The target is the molybdopterin synthase sulfur carrier subunit from Thermoactinomycetaceae.

Target sequence: MIRILCFAEIGEKLGNSISITAVENMTVSALRRELGRQYPECRELIETCMIAVNQEYAREETIIGTKDEVALIPPISGG

Starting antibody Fv, with heavy (HC) and light (LC) chains each numbered sequentially: VH: EVQLVESGGGLVQPGGSLRLSCAASGFDVLEYRMDWVRQAPGKGLEWVADVVGDQSYRIYNQRFKGRFTLSVDRSKNTLYLQMNSLRAEDTAVYYCARFDGEYLGFEYWGQGTLVTVSS VL: DIQMTQSPSSLSASVGDRVTITCKASQDDKNQRAWYQQKPGKAPKLLIYSTKNGETGVPSRFSGSGSGTDFTLTISSLQPEDFATYYCQQMNPTHPTFGQGTKVEIK

The two are predicted to dock like this:
């Protein structure tokens, strides 16, 4: 399982912490796609979110493992 | 009426430490993503770090992770950048800037504070 | 990190000239671009956001365009106050990155 911290508007909609099943060589893009499948009403917001891995913004090709800290951050202003 | 004022820059020897401040006015710093961006003399702009998510999550340029730390003082509406183990290449003007999610850019910048790392 | 290269790195031009600055990304990141003007001793000033939209108070002679890996800033008729350094900036899934800058000098 990969644990995802959710902030701002996405945290209000999904909760502050959610989990997703890890697959072999899961990329950020694959994670984003799976989140959109599980939360279809939030698909558009998820597509615009930035994703951080271990306190560093991640590329779409970055590989995520079960020991990584993942954060989902909307691009809108904080608060 | 939005203003950002950096302070705390100065001359420091390699290996030293310095804490920069960014005092914000005209808005609540907790409601916005706030960033540090630096510019070496005669060079371009380099992103350093930001604080997002109601000021609970800090994100760093990997080059500076472990040496630079962000914090926020809510009561003073002020963002801090603690810089440790400074090197000559850290010599730069350090700007704080407010991110705007509508523009996907930095509409408001401070005037910057100069950090010089020299023996 | 996505690398962005601005071209040219510097140019000399006369008042009234049309100036075009390009910003090329190493790969298509599907992100918008901002453009900043910076005069010596001053902080950068936002000119263009979301690739083509002028910031409030920015003269209409400044325009932006582009998509994919290639973006441009155009100054349709250069004015004396436009001599400055210009930076492109992109927001991407990793972190904000800036081009190397283009210095526009008086001829």
């Amino acid at each position: 399982m990969i644990r995802i911290l959710c902030f701002a508007e996405i945290g209000e909609k999904l909760g502050n912490s959610i989990s997703i099943t890890a697959v072999e060589n899961m990329t950020v893009s694959a994670l984003r796609r799976e989140l959109g499948r599980q939360y279809p009403e939030c698909r558009e917001l998820i597509e615009t979110c930035m994703i951080a891995v271990n306190q560093e913004y991640a590329r779409e090709e970055t590989i995520i493992g079960t020991k990584d800290e993942v954060a989902l951050i909307p691009p809108i202003s904080g608060g | 009426e939005v203003q950002l004022v950096e302070s705390g820059g100065g001359l420091v020897q390699p290996g030293g430490s310095l804490r920069l401040s960014c005092a914000a006015s005209g808005f609540d710093v907790l409601e916005y993503r706030m960033d540090w961006v630096r510019q070496a003399p005669g060079k371009g702009l380099e992103w350093v770090a930001d604080v997002v998510g109601d000021q609970s999550y800090r994100i760093y340029n990997q080059r500076f992770k472990g040496r630079f730390t962000l914090s926020v003082d809510r009561s003073k509406n002020t963002l801090y950048l603690q810089m440790n183990s400074l090197r000559a290449e850290d010599t730069a003007v350090y700007y704080c800037a407010r991110f705007d999610g509508e523009y996907l850019g930095f509409e408001y910048w401070g005037q910057g504070t100069l950090v010089t790392v020299s023996s | 990190d996505i690398q962005m290269t601005q071209s040219p790195s510097s140019l000399s031009a006369s008042v009234g000239d049309r100036v075009t600055i390009t910003c090329k990304a190493s790969q298509d990141d599907k992100n918008q671009r901002a453009w900043y003007q910076q005069k010596p001793g001053k902080a950068p000033k936002l000119l263009i956001y979301s690739t083509k939209n002028g910031e409030t108070g920015v003269p209409s002679r400044f325009s932006g365009s582009g998509s994919g890996t290639d973006f441009t800033l155009t100054i349709s008729s250069l004015q004396p106050e436009d001599f400055a350094t210009y930076y492109c900036q992109q927001m991407n899934p990793t972190h904000p990155t800036f081009g190397q800058g283009t210095k526009v000098e008086i001829k």

All structures and binding changes here come from a computational model that scores predicted interfaces, not from measurements.

The first variant, HC I59M with LC P93H/T94M/P96M, is far inferior to the starting design by the score. HC I59 originally packs against target E56 and Y57, while the three LC residues make little or no contact. The variant has no reliable pose, so its contacts can't be read, though removing two prolines may loosen CDR-L3. The start remains the baseline.

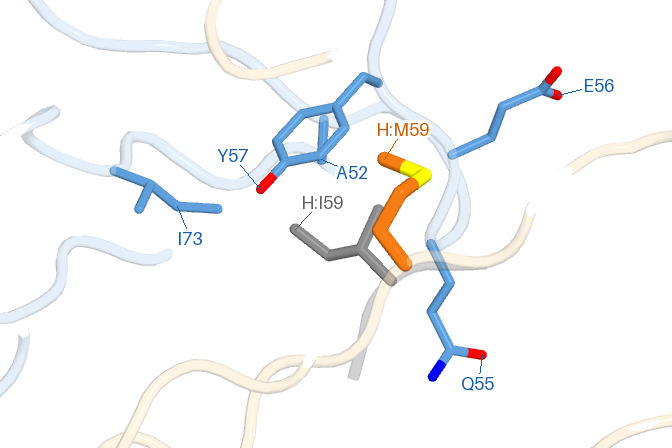
HC I59M overlaid on the earlier pose near target E56 and Y57, with the old side chain gray, the new one orange and target residues blue. Here and below, any dashes link polar atoms that lie close in one sampled model; the text goes by what most predictions agree on, which may be fewer bonds.

HC R33F/Y57R/R58A with LC T94R is predicted to destabilize the complex severely. In the baseline, HC Y57 lies against a largely nonpolar patch including target L5, F7, A71 and I73, and hydrogen bonds to target E69. Arginine's charge may suit that patch poorly, but with four edits and no dependable pose, the cause stays open.

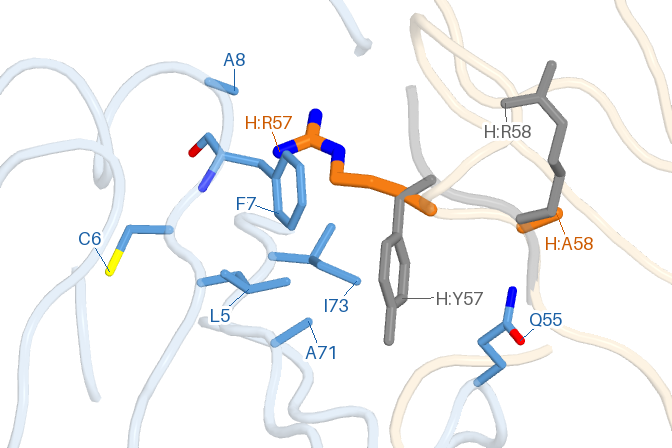
HC Y57R/R58A overlaid on the earlier pose, beside target F7, Q55 and I73.

On its own, HC D100K is expected to give a weaker binder. The aspartate grazes target S77, whereas the lysine finds no lasting contact. A short hydrogen-bond acceptor probably fits beside that serine better than a long, positive side chain.

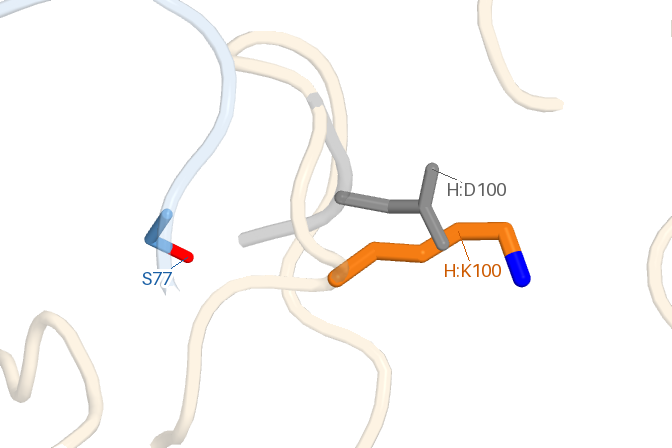
HC D100K next to target S77.

LC N92F is predicted to stabilize the complex. Where asparagine only brushes target M50, phenylalanine packs against both M50 and T48. Methionine's flexible, nonpolar side chain is a good partner for an aromatic ring, which likely explains the gain. This variant becomes the baseline.

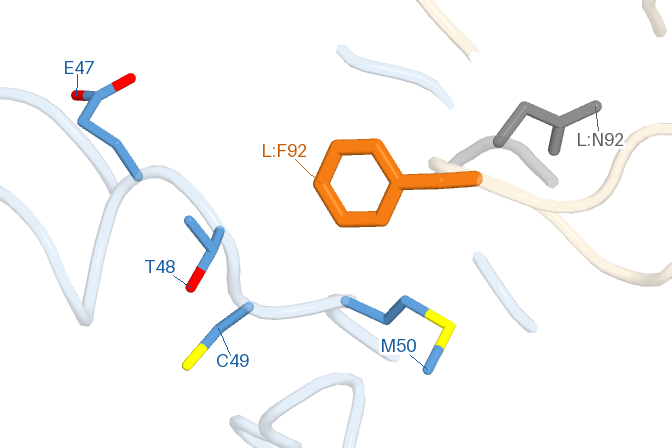
LC N92F with target T48 and M50.

With HC Y57W/G101A/L104Y, the design is expected to be a much weaker binder. All three side chains grow: one on the target's F7 patch, and two near target P75, which the old residues only skim. Crowding is plausible, but the model cannot place the variant with confidence.

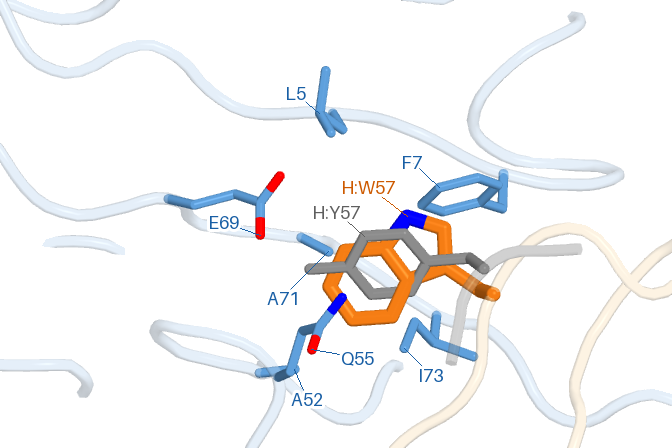
HC Y57W among target L5, F7, E69 and I73.

HC R58S/E102K plus LC H95G is far superior by the score. HC S58 keeps the hydrogen bond to target Q55, which uses the binder's backbone and so needs no arginine. HC 102 makes no steady contact before or after, and LC G95 gives up the histidine's packing on target Y57.

Elsewhere, HC K65 gains a salt bridge to target E56 and HC V52 reaches target F7, while HC R33 loses a hydrogen bond to target Y57. Trimming two bulky residues may let the antibody settle differently, though no single edit can take the credit. All three join the baseline.

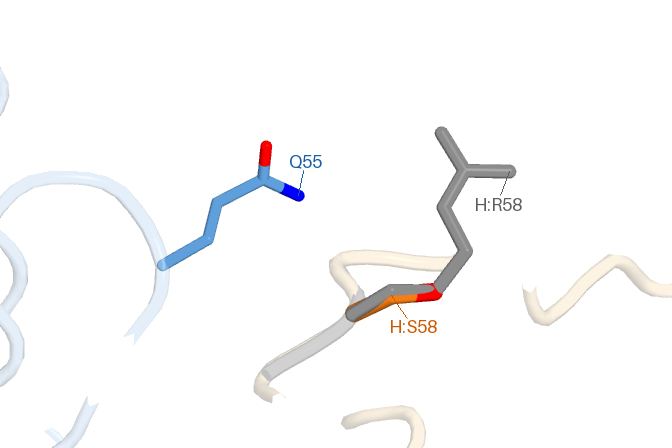
HC R58S beside target Q55.

The combination HC L30R/R33I/Q55N/Y57L is expected to be a stronger binder. HC I33 packs against target I76, a nonpolar pairing that replaces the arginine's glancing contacts. HC N55 stays on target F7, and position 30 remains out of contact. HC L57 also holds F7 but gives up the tyrosine's other contacts, including the bond to target E69, so these appear dispensable here.

HC D100 also gains a hydrogen bond to target S77, and LC D1 a salt bridge to target R59. The four edits are carried forward together.

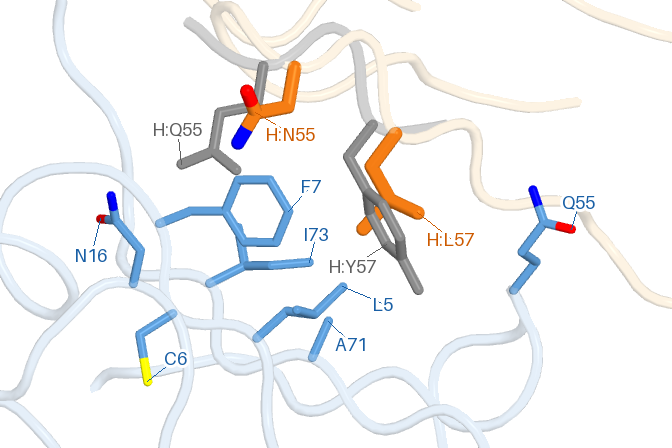
HC Y57L/Q55N near target L5, F7 and I73.

HC I59R alone is predicted to destabilize the complex sharply. The isoleucine nestles among target A52, Q55, E56 and Y57, and with arginine no credible pose emerges. Although a positive charge near E56 might look attractive, the site seems to need compact, nonpolar packing. That would also fit the earlier variant containing the longer methionine.

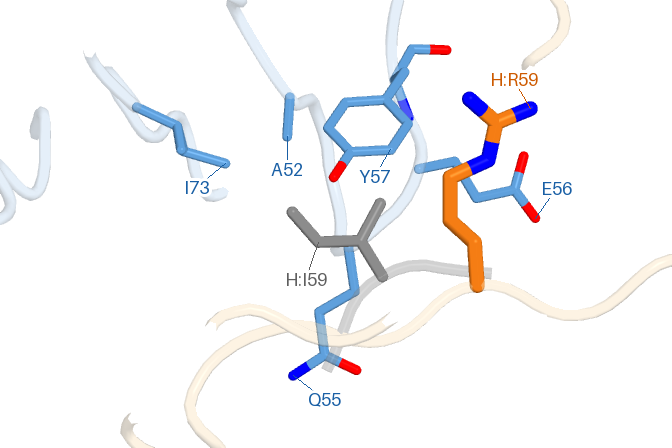
HC I59R amid target A52, Q55, E56 and Y57.

By the score, HC E31H/I33M/V52F/G101F is far inferior to the baseline. The new phenylalanines add contacts, HC F52 with target I76 and HC F101 with target M50, P75 and I76. However, the hydrogen bonds from HC 31, 100 and 101 to the target's S77 region and C-terminal backbone disappear. HC 33 leaves target I76, and HC F99 and L104 leave P75. The added bulk seems to displace a well-fitted tail.

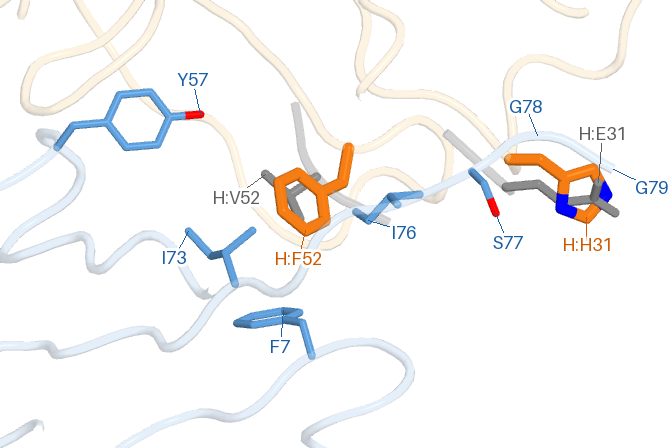
HC V52F/E31H with target F7, I73 and residues I76 to G79.

A much weaker binder is expected from HC G101S with LC F92D/P93I. Serine keeps the backbone bond to target I76 and adds another through its side chain, but HC F99 slips off target P75. LC 93 stays peripheral. LC D92 loses the packing on target M50, a likely cost given what phenylalanine achieved there alone.

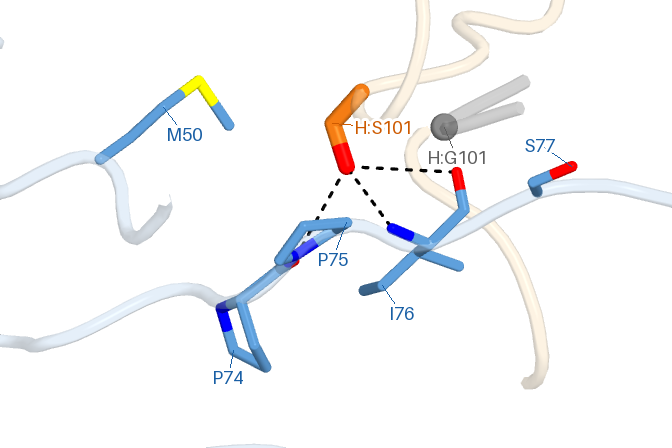
HC G101S near target P75, I76 and S77.

HC Y32R/D50E/K102H with LC T94V comes out far inferior by the score. HC Y32 rests on target G78, while arginine merely grazes G79, and the bond from HC D100 to target S77 is lost. The other three positions keep their contacts, including HC 50's hydrogen bond to target Y57. A flat ring may cover the exposed glycine backbone better than arginine does.

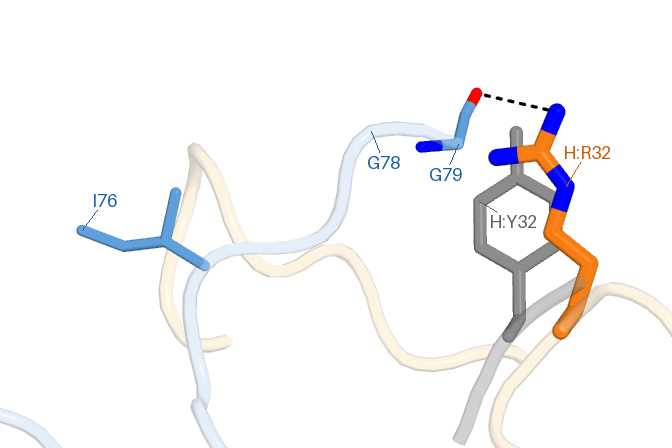
HC Y32R beside target G78 and G79.

For HC V52L/D100L/G101F, the prediction is a large destabilization. HC L52 keeps target F7 but loses I73, and HC L100 trades the bond to target S77 for packing on G79. HC F101 again makes broad contact while losing its backbone bond to target I76, and HC F99 and L104 again leave P75. Extra nonpolar contact apparently cannot repay these losses.

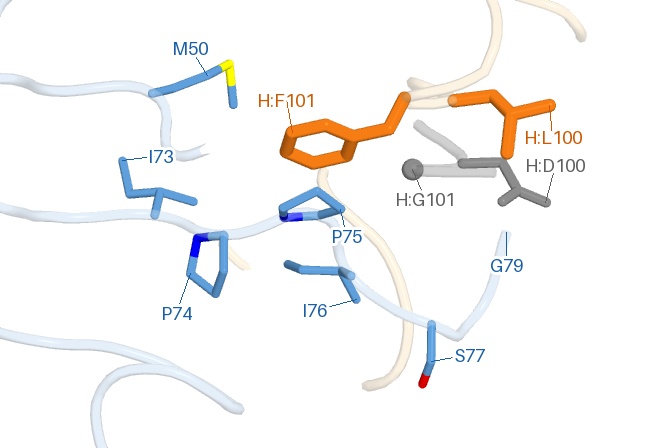
HC G101F/D100L along target M50, P75, I76 and S77.

HC E31D/Y103G with LC M91F is expected to bind more weakly. The shorter HC D31 bonds backbone to backbone with target G78 instead of reaching G79. LC F91 adds target Y57 to its M50 contact, and HC 103 has no steady contact either way. Meanwhile HC I33, V52 and D100 lose their hold on target I76, F7 and S77, respectively, suggesting a shift across the interface.

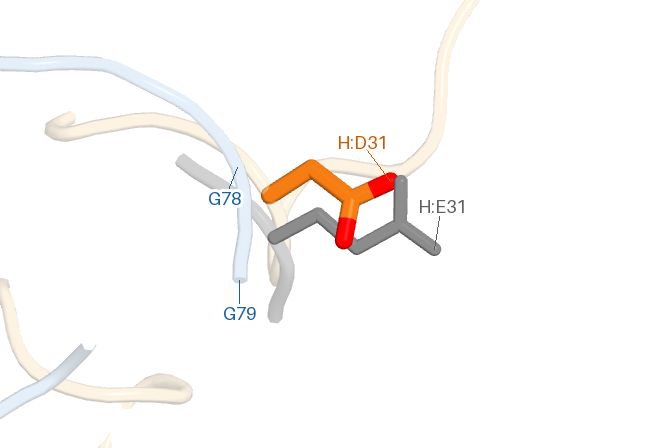
HC E31D with target G78 and G79.

Combining HC K102A with LC M91F/F92D is predicted to destabilize the complex greatly. HC 102 loses only a faint touch on target S77, and LC F91 again spans target M50 and Y57. As before, aspartate at LC 92 abandons M50, and the ring next door does not appear to compensate.

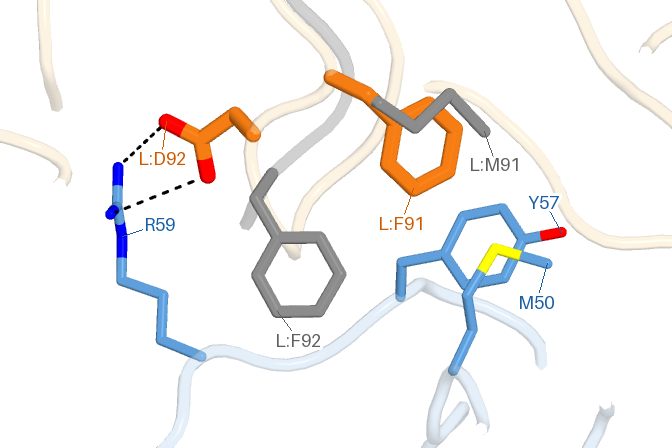
LC F92D/M91F near target M50 and Y57, with the old binder overlaid on the new pose.

The single edit HC F99A is inferior by the score. Alanine cannot reach target P75, where the phenylalanine packs, and the neighboring bond from HC D100 to target S77 goes too. Aromatic rings pack well on proline, and this one may also position the loop for hydrogen bonding.

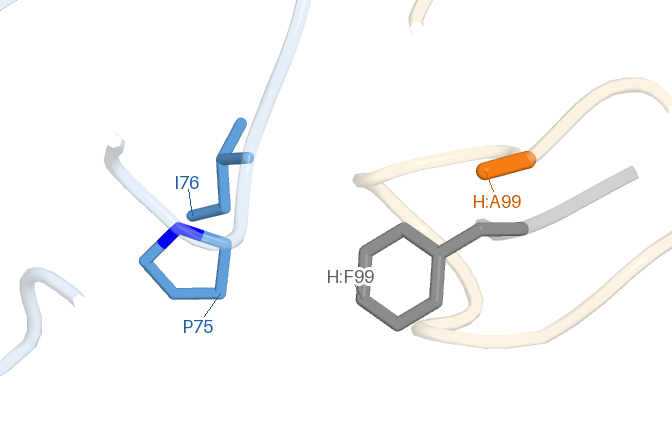
HC F99A near target P75 and I76.

HC Y32H/S58N with LC G95A is expected to be a far weaker binder. HC N58 keeps the backbone bond to target Q55, and LC A95 gains packing on target Y57. But HC H32 sits on target S77 rather than G78, while HC I33, D100 and G101 all lose their contacts with target I76 or S77. Once more, a disturbed grip on the tail is the likely problem.

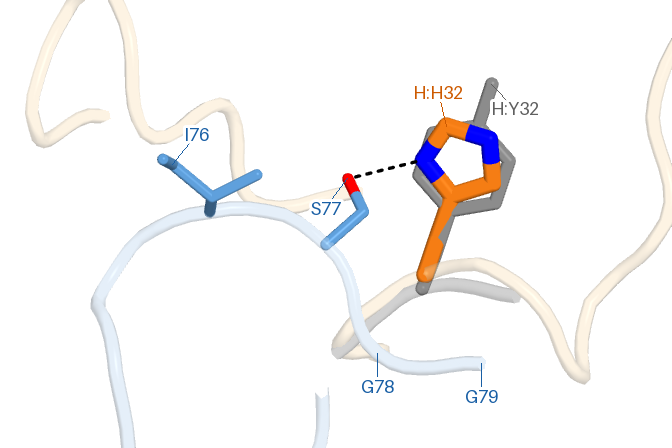
HC Y32H along target I76 to G79.

The best design carries HC L30R/R33I/Q55N/Y57L/R58S/E102K and LC N92F/H95G. It is far superior to the start by the score, and its interface is predicted with confidence.

Final sequence: VH: EVQLVESGGGLVQPGGSLRLSCAASGFDVREYIMDWVRQAPGKGLEWVADVVGDNSLSIYNQRFKGRFTLSVDRSKNTLYLQMNSLRAEDTAVYYCARFDGKYLGFEYWGQGTLVTVSS VL: DIQMTQSPSSLSASVGDRVTITCKASQDDKNQRAWYQQKPGKAPKLLIYSTKNGETGVPSRFSGSGSGTDFTLTISSLQPEDFATYYCQQMFPTGPTFGQGTKVEIK

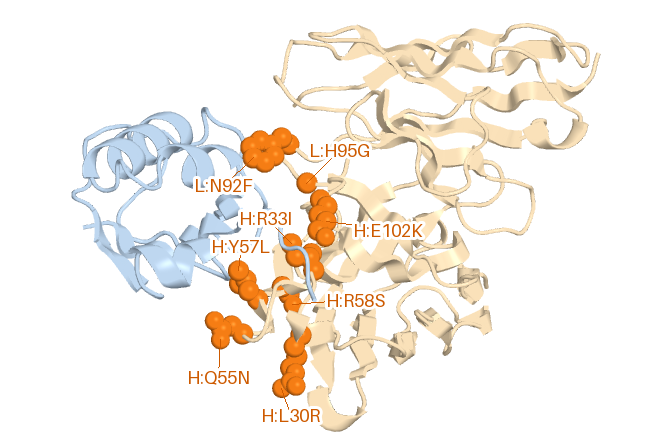
The final complex, with the target pale blue, the binder pale orange and side chains that differ from the start as orange spheres.

The predictions favor a close fit along the target's tail, from P75 to G79. That means an aromatic at HC 99 for P75, isoleucine at HC 33 for I76, aspartate at HC 100 for S77, tyrosine at HC 32 for G78 and glutamate at HC 31 for G79. Glycine at HC 101 bonds to the I76 backbone, and every variant replacing it fares much worse, though always alongside other edits.

On the target's body, the model favors an aromatic at LC 92 against M50, compact isoleucine at HC 59 beside Y57, and modest nonpolar residues at HC 52 and 57 over F7. Polar contacts complete the interface: HC D50 with target Y57, the backbones of HC 58 and 60 with target Q55, HC K65 with target E56, and LC D1 with target R59.

The predictions argue against charge at HC 59 or LC 92, lysine at HC 100, losing the ring at HC 99, and bulk that adds contacts at the expense of the tail's hydrogen bonds.